The starting design is an antibody Fv set against a MIP18 family-like domain-containing protein from Chloroflexota, with its light chain (LC) making most of the contact and its heavy chain (HC) at one edge.

Target: MTNSELTKTILDALHKVEHPSIAASLLDLGMVRGIEINEEGKVDLTLVIPFPAIPEQIRTHMINSLAQAAKAVGGEIVSVQVEVMNDEEKQTFMVKEQANWRG

Starting design: VH: EVQLVESGGGLVKPGGSLRLSCAASGFTVSERFMNWVRQAPGKGLEWVGRIQPKKYGSPTDYAAPVKGRFTISRDDSKNTLYLQMNSLKSEDTAVYYCTTNDEDTDDKYNFAYWGQGTLVTVSS VL: QSVLTQPPSVSGAPGQRVTISCTGSSSSVRLFLAVYWYQQLPGTAPKLIIYGNDKRPSGVPDRFSASKSGPSASLAITGLQAEDEADYYCQSLFFGSSLLTVFGTGTKVTVL

The predicted pose of the binder on its target:
Amino acid sequence: MTNSELTKTILDALHKVEHPSIAASLLDLGMVRGIEINEEGKVDLTLVIPFPAIPEQIRTHMINSLAQAAKAVGGEIVSVQVEVMNDEEKQTFMVKEQANWRG
Amino acid sequence: EVQLVESGGGLVKPGGSLRLSCAASGFTVSERFMNWVRQAPGKGLEWVGRIQPKKYGSPTDYAAPVKGRFTISRDDSKNTLYLQMNSLKSEDTAVYYCTTNDEDTDDKYNFAYWGQGTLVTVSS
Amino acid sequence: QSVLTQPPSVSGAPGQRVTISCTGSSSSVRLFLAVYWYQQLPGTAPKLIIYGNDKRPSGVPDRFSASKSGPSASLAITGLQAEDEADYYCQSLFFGSSLLTVFGTGTKVTVL
Repeated sequence: MTNSELTKTILDALHKVEHPSIAASLLDLGMVRGIEINEEGKVDLTLVIPFPAIPEQIRTHMINSLAQAAKAVGGEIVSVQVEVMNDEEKQTFMVKEQANWRG
Repeated sequence: EVQLVESGGGLVKPGGSLRLSCAASGFTVSERFMNWVRQAPGKGLEWVGRIQPKKYGSPTDYAAPVKGRFTISRDDSKNTLYLQMNSLKSEDTAVYYCTTNDEDTDDKYNFAYWGQGTLVTVSS
Repeated sequence: QSVLTQPPSVSGAPGQRVTISCTGSSSSVRLFLAVYWYQQLPGTAPKLIIYGNDKRPSGVPDRFSASKSGPSASLAITGLQAEDEADYYCQSLFFGSSLLTVFGTGTKVTVL
């Protein structure tokens, strides 16, 4: 598998990771940024959360889901930074949250 | 010893307003996750809303039926939590509890400590 | 509105085991990631008996236990005693732009 094929395969796998409560992927919700993938499939990324004090069980679940998705296709997440959404990111998240609400 | 004492309940007409207080002792309210939970007579528990610690900027969250009508605040100098209830409806009739988490756990979203509640009756 | 569904009642004789289910709707709880259980004796405030899915606070007997799988959680009471006659509520969280708390509909446990 070439470097560009491995990178695309890892990105595609990460794109399938769904939010635990919202019917959308973490990437589609804008909850992941700064994805960097090296030639060996080592992944650095930032998880972007809507507010600072999320439950540890939820944070851990999301990080583990991303890690498992990458591992399944030959990648490995080696660094996850956690940051809080800025106002623009949160507004976009809320619009997408509303659009995927099936109530 | 952690204690929570609610007050301010009473009879109010639909469309009216009421402010509940929760006097806290044994901990600092601005450092904990503080919640309001209500229970209509003979019914189940219903979460009303939450205010987070001052270090996170005191963000609030509300249940859908009360959003826009109820406001949670606190007075740190009095170690007291408030619930301002506006545009009251008959379905707001309930015993209102304030609650907080157990500081000794990593879990901030449990309701380990409860007051004894204050009754709000909304009736024409 | 988000709802966690519980059976309205369950019953058992002293010494028996009863279980209480707590099930999320597909629209509001996709996975139980943090589940809590409360006991409410008649005329009293609720008491926390399970947090973090399966952990007991100090002073809660080990005959109370809990588990979860996907959108479903369960509380078990073994060695049922008369003092266990109460209402029981599950609680979970909805994580979105806000963090919402959702209670179950409640289950009355009757000791025969």

Numbering is sequential along each chain, and residues without an HC or LC label are the target's. All structures are models, and every effect on binding is a prediction from scoring them, not a measurement.

LC Phe95, in CDR-L3, sits in a largely hydrophobic pocket formed by His19, Met31, Pro50, Phe51, Ile54, Ile58 and Met62. Nearby, LC Ser97 hydrogen-bonds to Glu97 and LC Leu99 rests on Phe51 and Pro55. In CDR-L1, LC Leu33 covers Pro20, Ile58 and His61, while LC Arg30 forms a salt bridge with Glu18. HC Phe33, Tyr56 and Tyr109 gather around the loop from Pro52 to Pro55.

The first variant, LC R30W with LC S97Q, is strongly disfavored by the calculation. The tryptophan gives up the Glu18 salt bridge and finds no lasting partner. The glutamine reaches Met94 but loses the serine's side-chain hydrogen bond to Glu97. Either change could be responsible, and the starting design remains the running best.

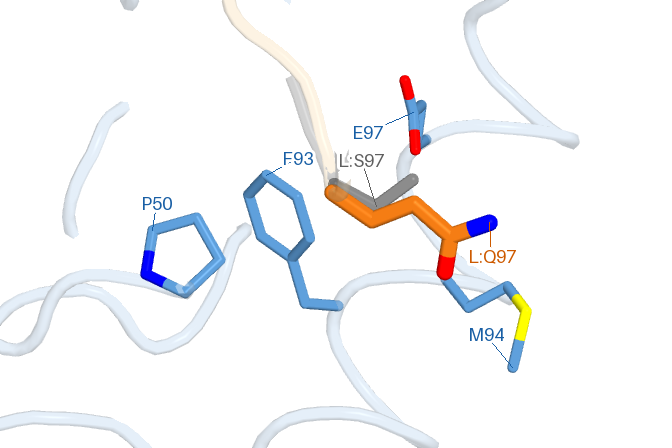
LC S97Q beside Phe93, Met94 and Glu97, with the old side chain gray, the new one orange and target residues blue. In every panel, a dashed line is a polar contact in that particular model; the text follows the consensus of the predictions, so the two can differ.

Combining LC R30H, G96A and S97D is also heavily disfavored. No reliable pose emerges, so the new contacts are unknown. Aspartate would put a negative charge beside Glu97, and alanine adds bulk where the glycine skims the target, but both explanations are conjecture.

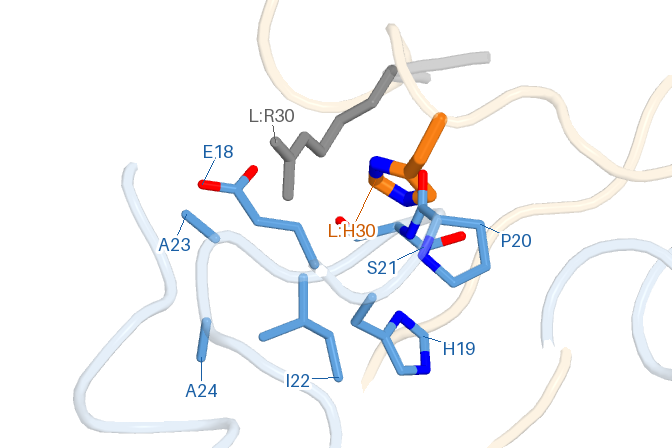
LC R30H, laid onto the earlier design's pose, near Glu18, Pro20 and Ser21.

LC S26A with LC A34V is favored and becomes the running best. Both lie in CDR-L1. LC Ala26 only brushes Arg102, whereas LC Val34 settles against Gln57, which the alanine scarcely reached. Better filling of that gap may outweigh the loss of the hydrogen bond from HC Asp107 to Gln57, though neither edit is tested alone.

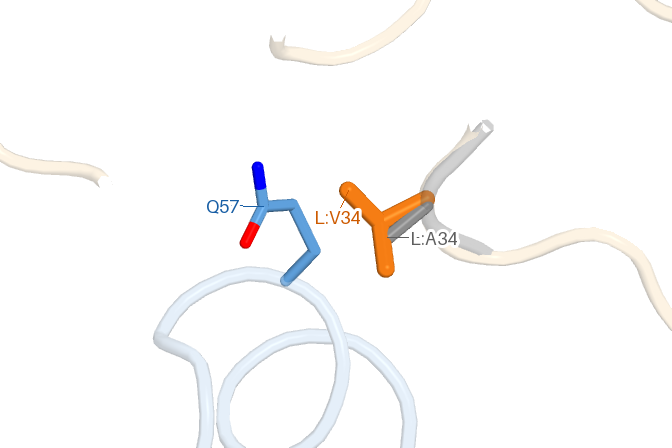
LC A34V next to Gln57.

The calculation is indifferent to HC Y109R with LC S28W, so neither is kept. In CDR-H3, arginine preserves the hydrogen bond to the Ala53 backbone but loses the ring's contact with Pro55. The tryptophan adds packing against Arg102 and Gly103. The two effects may cancel, or both may be small.

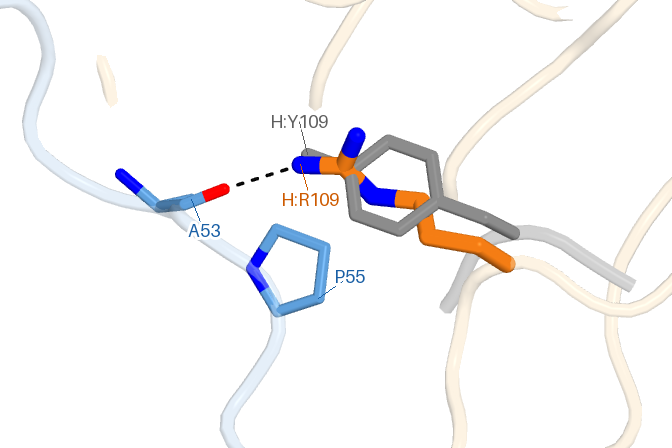
HC Y109R beside Ala53 and Pro55.

Next come HC Y109F, LC S28N and LC F94Y, which the calculation favors, and all three enter the running best. HC Phe109 gives up the Ala53 hydrogen bond and lies against Ile54 and Pro55, while LC Asn28 grazes Arg102 and Gly103. LC Phe94 had only light contact with Ser21 in the preceding model, but tyrosine packs against Ser21 and Trp101 and hydrogen-bonds to Glu97. A ring with a polar tip plausibly suits this mixed surface, although the credit is shared.

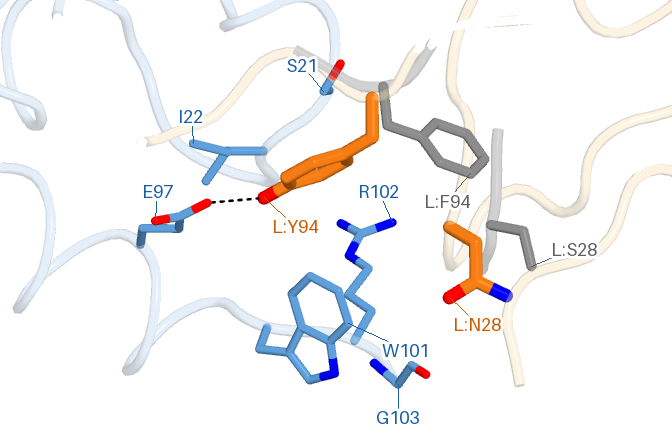
LC F94Y and S28N among Ser21, Glu97, Trp101, Arg102 and Gly103.

LC F95L with LC L99R is disfavored by a wide margin and yields no dependable pose. Leucine probably fills the pocket less well than phenylalanine, and arginine brings a charge to the nonpolar patch at Phe51 and Pro55. The running best stands.

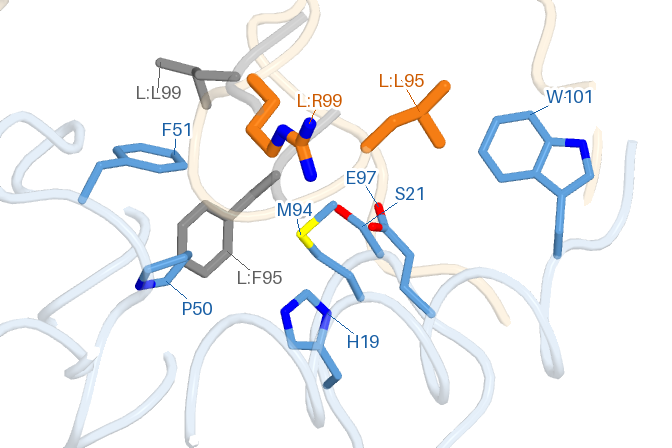
LC F95L and L99R, laid onto the earlier design's pose, near His19, Pro50 and Phe51.

Pairing LC S27R with LC R30Y is neither favored nor disfavored, and the pair is set aside. LC Arg27 only skirts Trp101 and Arg102, where the serine lay against Arg102. LC Arg30 had bridged to Glu18 but also sat near the like charge of Arg102, and tyrosine removes both interactions while packing against Arg102. The salt bridge therefore appears dispensable.

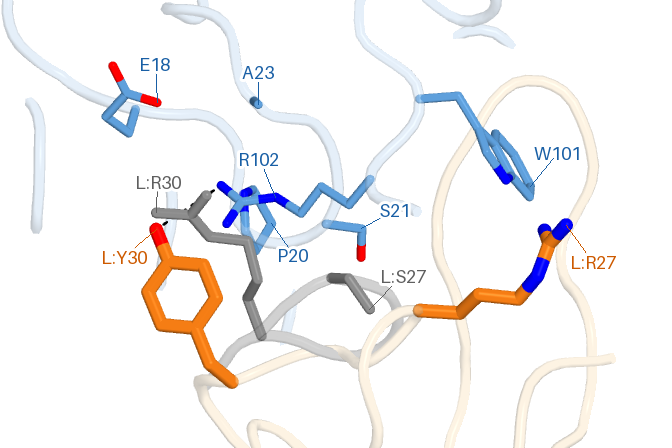
LC R30Y and S27R near Glu18, Ser21, Trp101 and Arg102.

HC F109Y with LC S98K leaves the prediction about level, and the running best unchanged. The restored tyrosine regains its Ala53 hydrogen bond, and the lysine, like the serine, hardly meets Phe51. CDR-L1 gains some contacts while LC Leu93 leaves Pro55. Either ring seems acceptable at HC position 109.

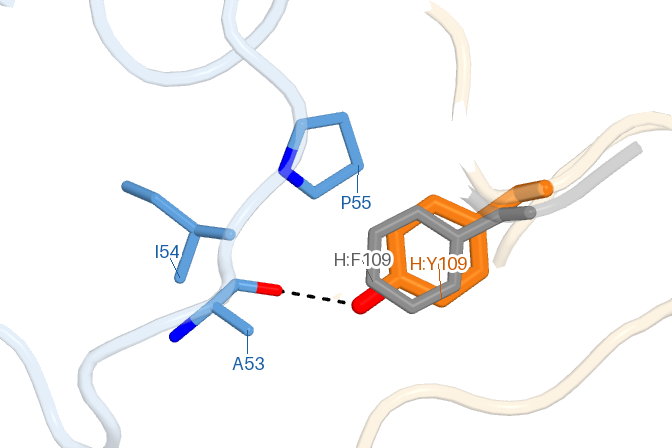
HC F109Y beside Ala53, Ile54 and Pro55.

The calculation disfavors LC R30Q with LC Y94D. Glutamine trades the salt bridge for contact with Pro20 and a hydrogen bond to Ser21. Aspartate still touches Trp101 but loses Ser21 and the bond to Glu97, a residue it would tend to repel. LC Phe95 also loses its backbone bond to Ser21, and new CDR-L1 hydrogen bonds evidently do not compensate.

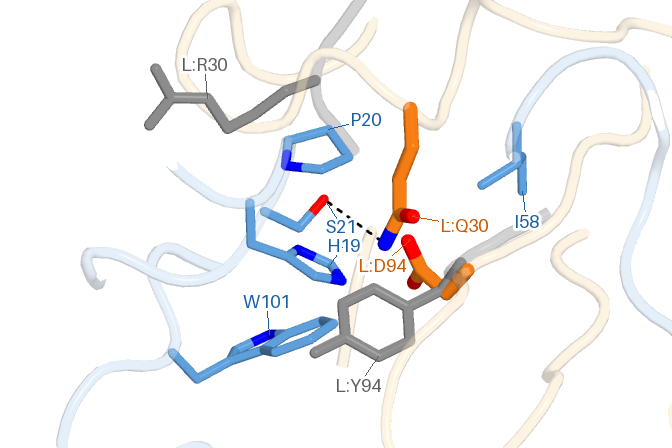
LC R30Q and Y94D near Pro20, Ser21 and Trp101, with the old binder laid onto the new pose.

A variant carrying LC R30G and LC F32L is favored and takes over as the running best. Glycine makes only glancing contact with Pro20 and Arg102, and LC position 32 has no stable contact before or after. The gains appear next door, where LC Asn28 meets Trp101 and the backbone of LC Val29 bonds to Ser21. The smaller residues may let CDR-L1 settle more closely, while also removing the charge beside Arg102.

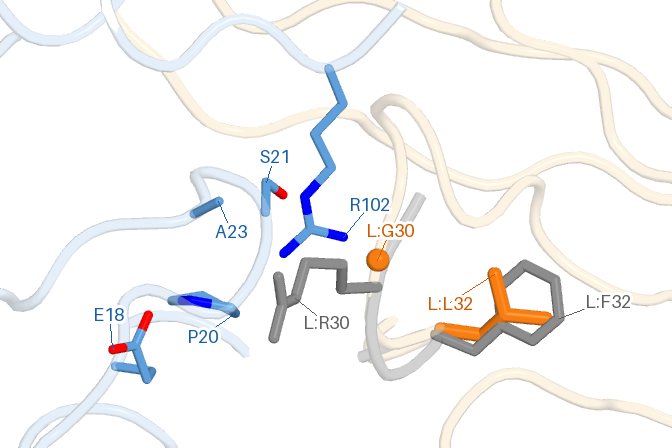
LC R30G and F32L near Glu18, Pro20, Ser21 and Arg102.

LC F95Y with LC S97T is disfavored and dropped. Both new residues keep their predecessors' contacts, so those do not explain the result. A hydroxyl may be costly to bury in the pocket, and in CDR-L1, LC Val29 loses its Ser21 bond and LC Leu31 its packing against Pro20.

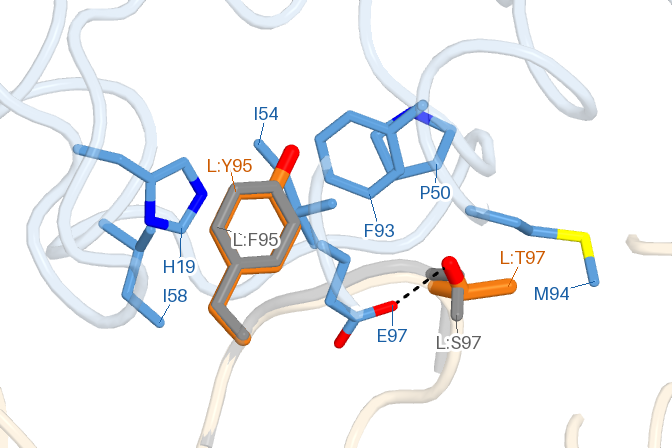
LC F95Y and S97T among His19, Pro50, Ile54, Ile58, Phe93 and Glu97.

With HC F33H and LC F95V, the calculation again favors the running best over the variant. Histidine barely reaches Ala53, on which the phenylalanine rested. Valine retains Phe51, Ile54 and Ile58 and picks up Pro55, but no longer packs against His19, Met31, Pro50 or Met62. This suggests an underfilled pocket, and backbone bonds to Pro20 and Ser21 disappear too.

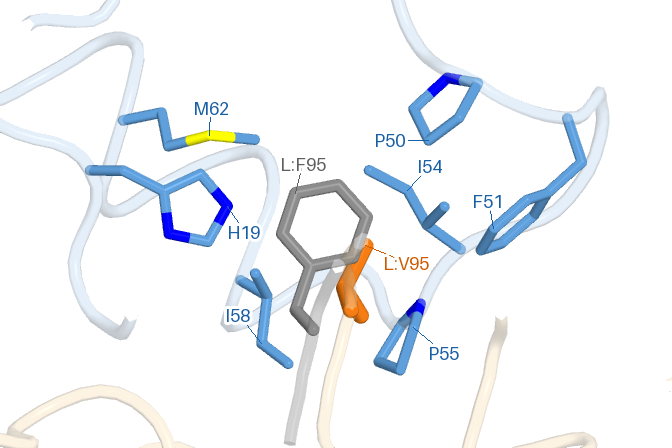
LC F95V with His19, Pro50, Phe51, Ile54, Ile58 and Met62.

HC Y56S together with LC Y94D is sharply disfavored. In CDR-H2, serine leaves only a trace of the tyrosine's contact with Pro52 and Ala53. Aspartate keeps Trp101 but gives up Ser21, Ile22 and Glu97, and CDR-L1 loses backbone bonds to Pro20 and Ser21. Both variants containing LC Asp94 fare poorly, which casts suspicion on it without isolating it.

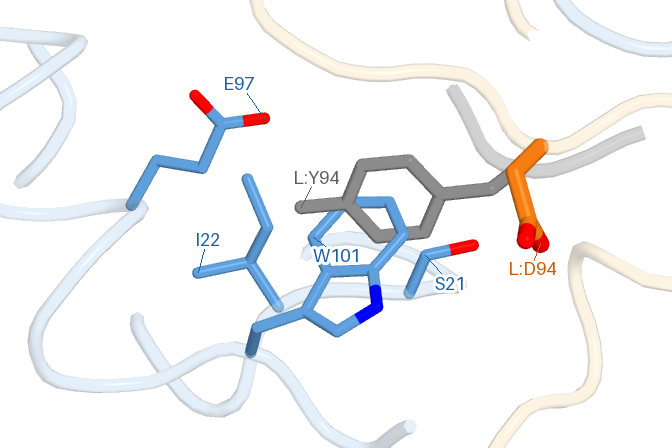
LC Y94D near Ser21, Ile22, Glu97 and Trp101.

The set LC S27Q, L33Q and G96N is strongly disfavored as well. LC Gln27 gains a backbone bond to Gly103, and LC Asn96 bonds to Glu97 and touches Trp101. However, LC Gln33 loses His61 and places a polar amide against Pro20 and Ile58. CDR-L1 also loses its backbone bonds to Pro20 and Ser21, which may matter more than the new bonds.

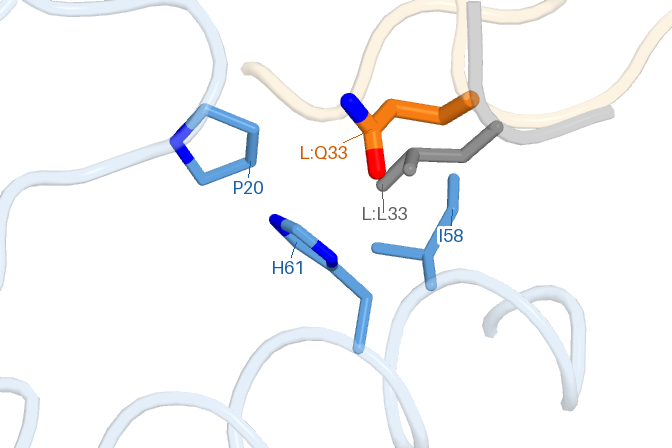
LC L33Q beside Pro20, Ile58 and His61.

LC L33Y with LC N53Q is disfavored by the calculation and is not kept. Tyrosine holds Pro20 and His61 but misses Ile58, and the CDR-L2 glutamine loses the asparagine's faint contact with Gln57. The same CDR-L1 backbone bonds vanish again, suggesting that leucine's compact, nonpolar shape helps seat the loop.

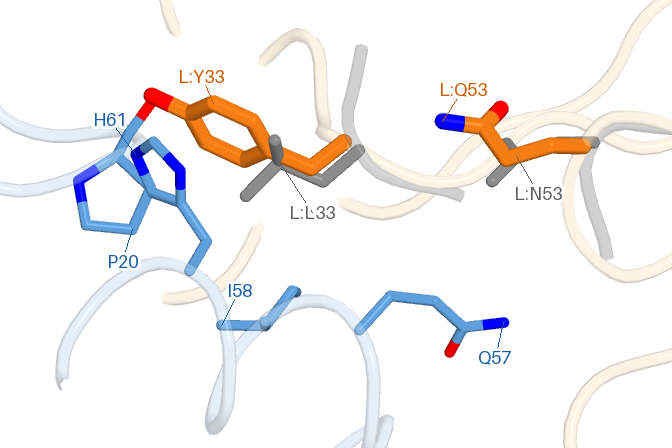
LC L33Y and N53Q near Pro20, Gln57, Ile58 and His61.

The best design overall carries HC Y109F and LC S26A, S28N, R30G, F32L, A34V and F94Y. The calculation strongly favors it over the start, and its interface is modelled with confidence.

Final design: VH: EVQLVESGGGLVKPGGSLRLSCAASGFTVSERFMNWVRQAPGKGLEWVGRIQPKKYGSPTDYAAPVKGRFTISRDDSKNTLYLQMNSLKSEDTAVYYCTTNDEDTDDKFNFAYWGQGTLVTVSS VL: QSVLTQPPSVSGAPGQRVTISCTGSASNVGLLLVVYWYQQLPGTAPKLIIYGNDKRPSGVPDRFSASKSGPSASLAITGLQAEDEADYYCQSLYFGSSLLTVFGTGTKVTVL

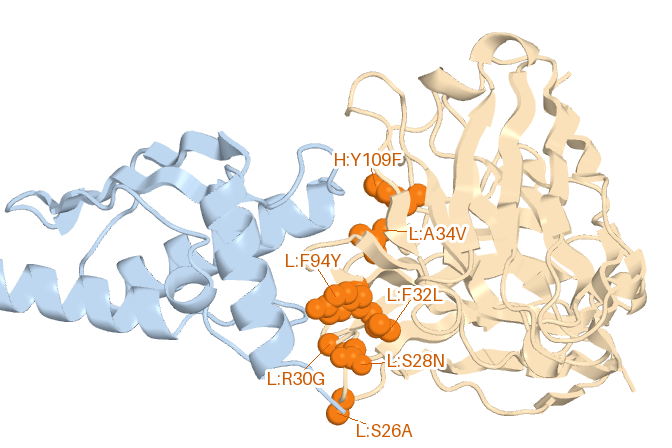
The final complex, with the target pale blue, the binder pale orange and side chains that differ from the start as orange spheres.

For this target, the predictions favor phenylalanine at LC 95 to fill the pocket, supported by leucines at LC 33 and LC 99. They favor tyrosine at LC 94 and serine at LC 97 to hydrogen-bond with Glu97, alongside glycine at LC 96. The preferred CDR-L1 has glycine at LC 30, valine at LC 34 against Gln57, and a backbone bonded to Pro20 and Ser21. Aromatic rings at HC 33 and HC 56 cover Ala53 and its surroundings, while HC 109 is more tolerant.

Because edits come in groups, these preferences are inferences. The predictions argue against shrinking the pocket ring or adding a hydroxyl to it, placing acids near Glu97, putting polar groups on the nonpolar patches, and gaining peripheral contacts at the expense of the CDR-L1 backbone bonds.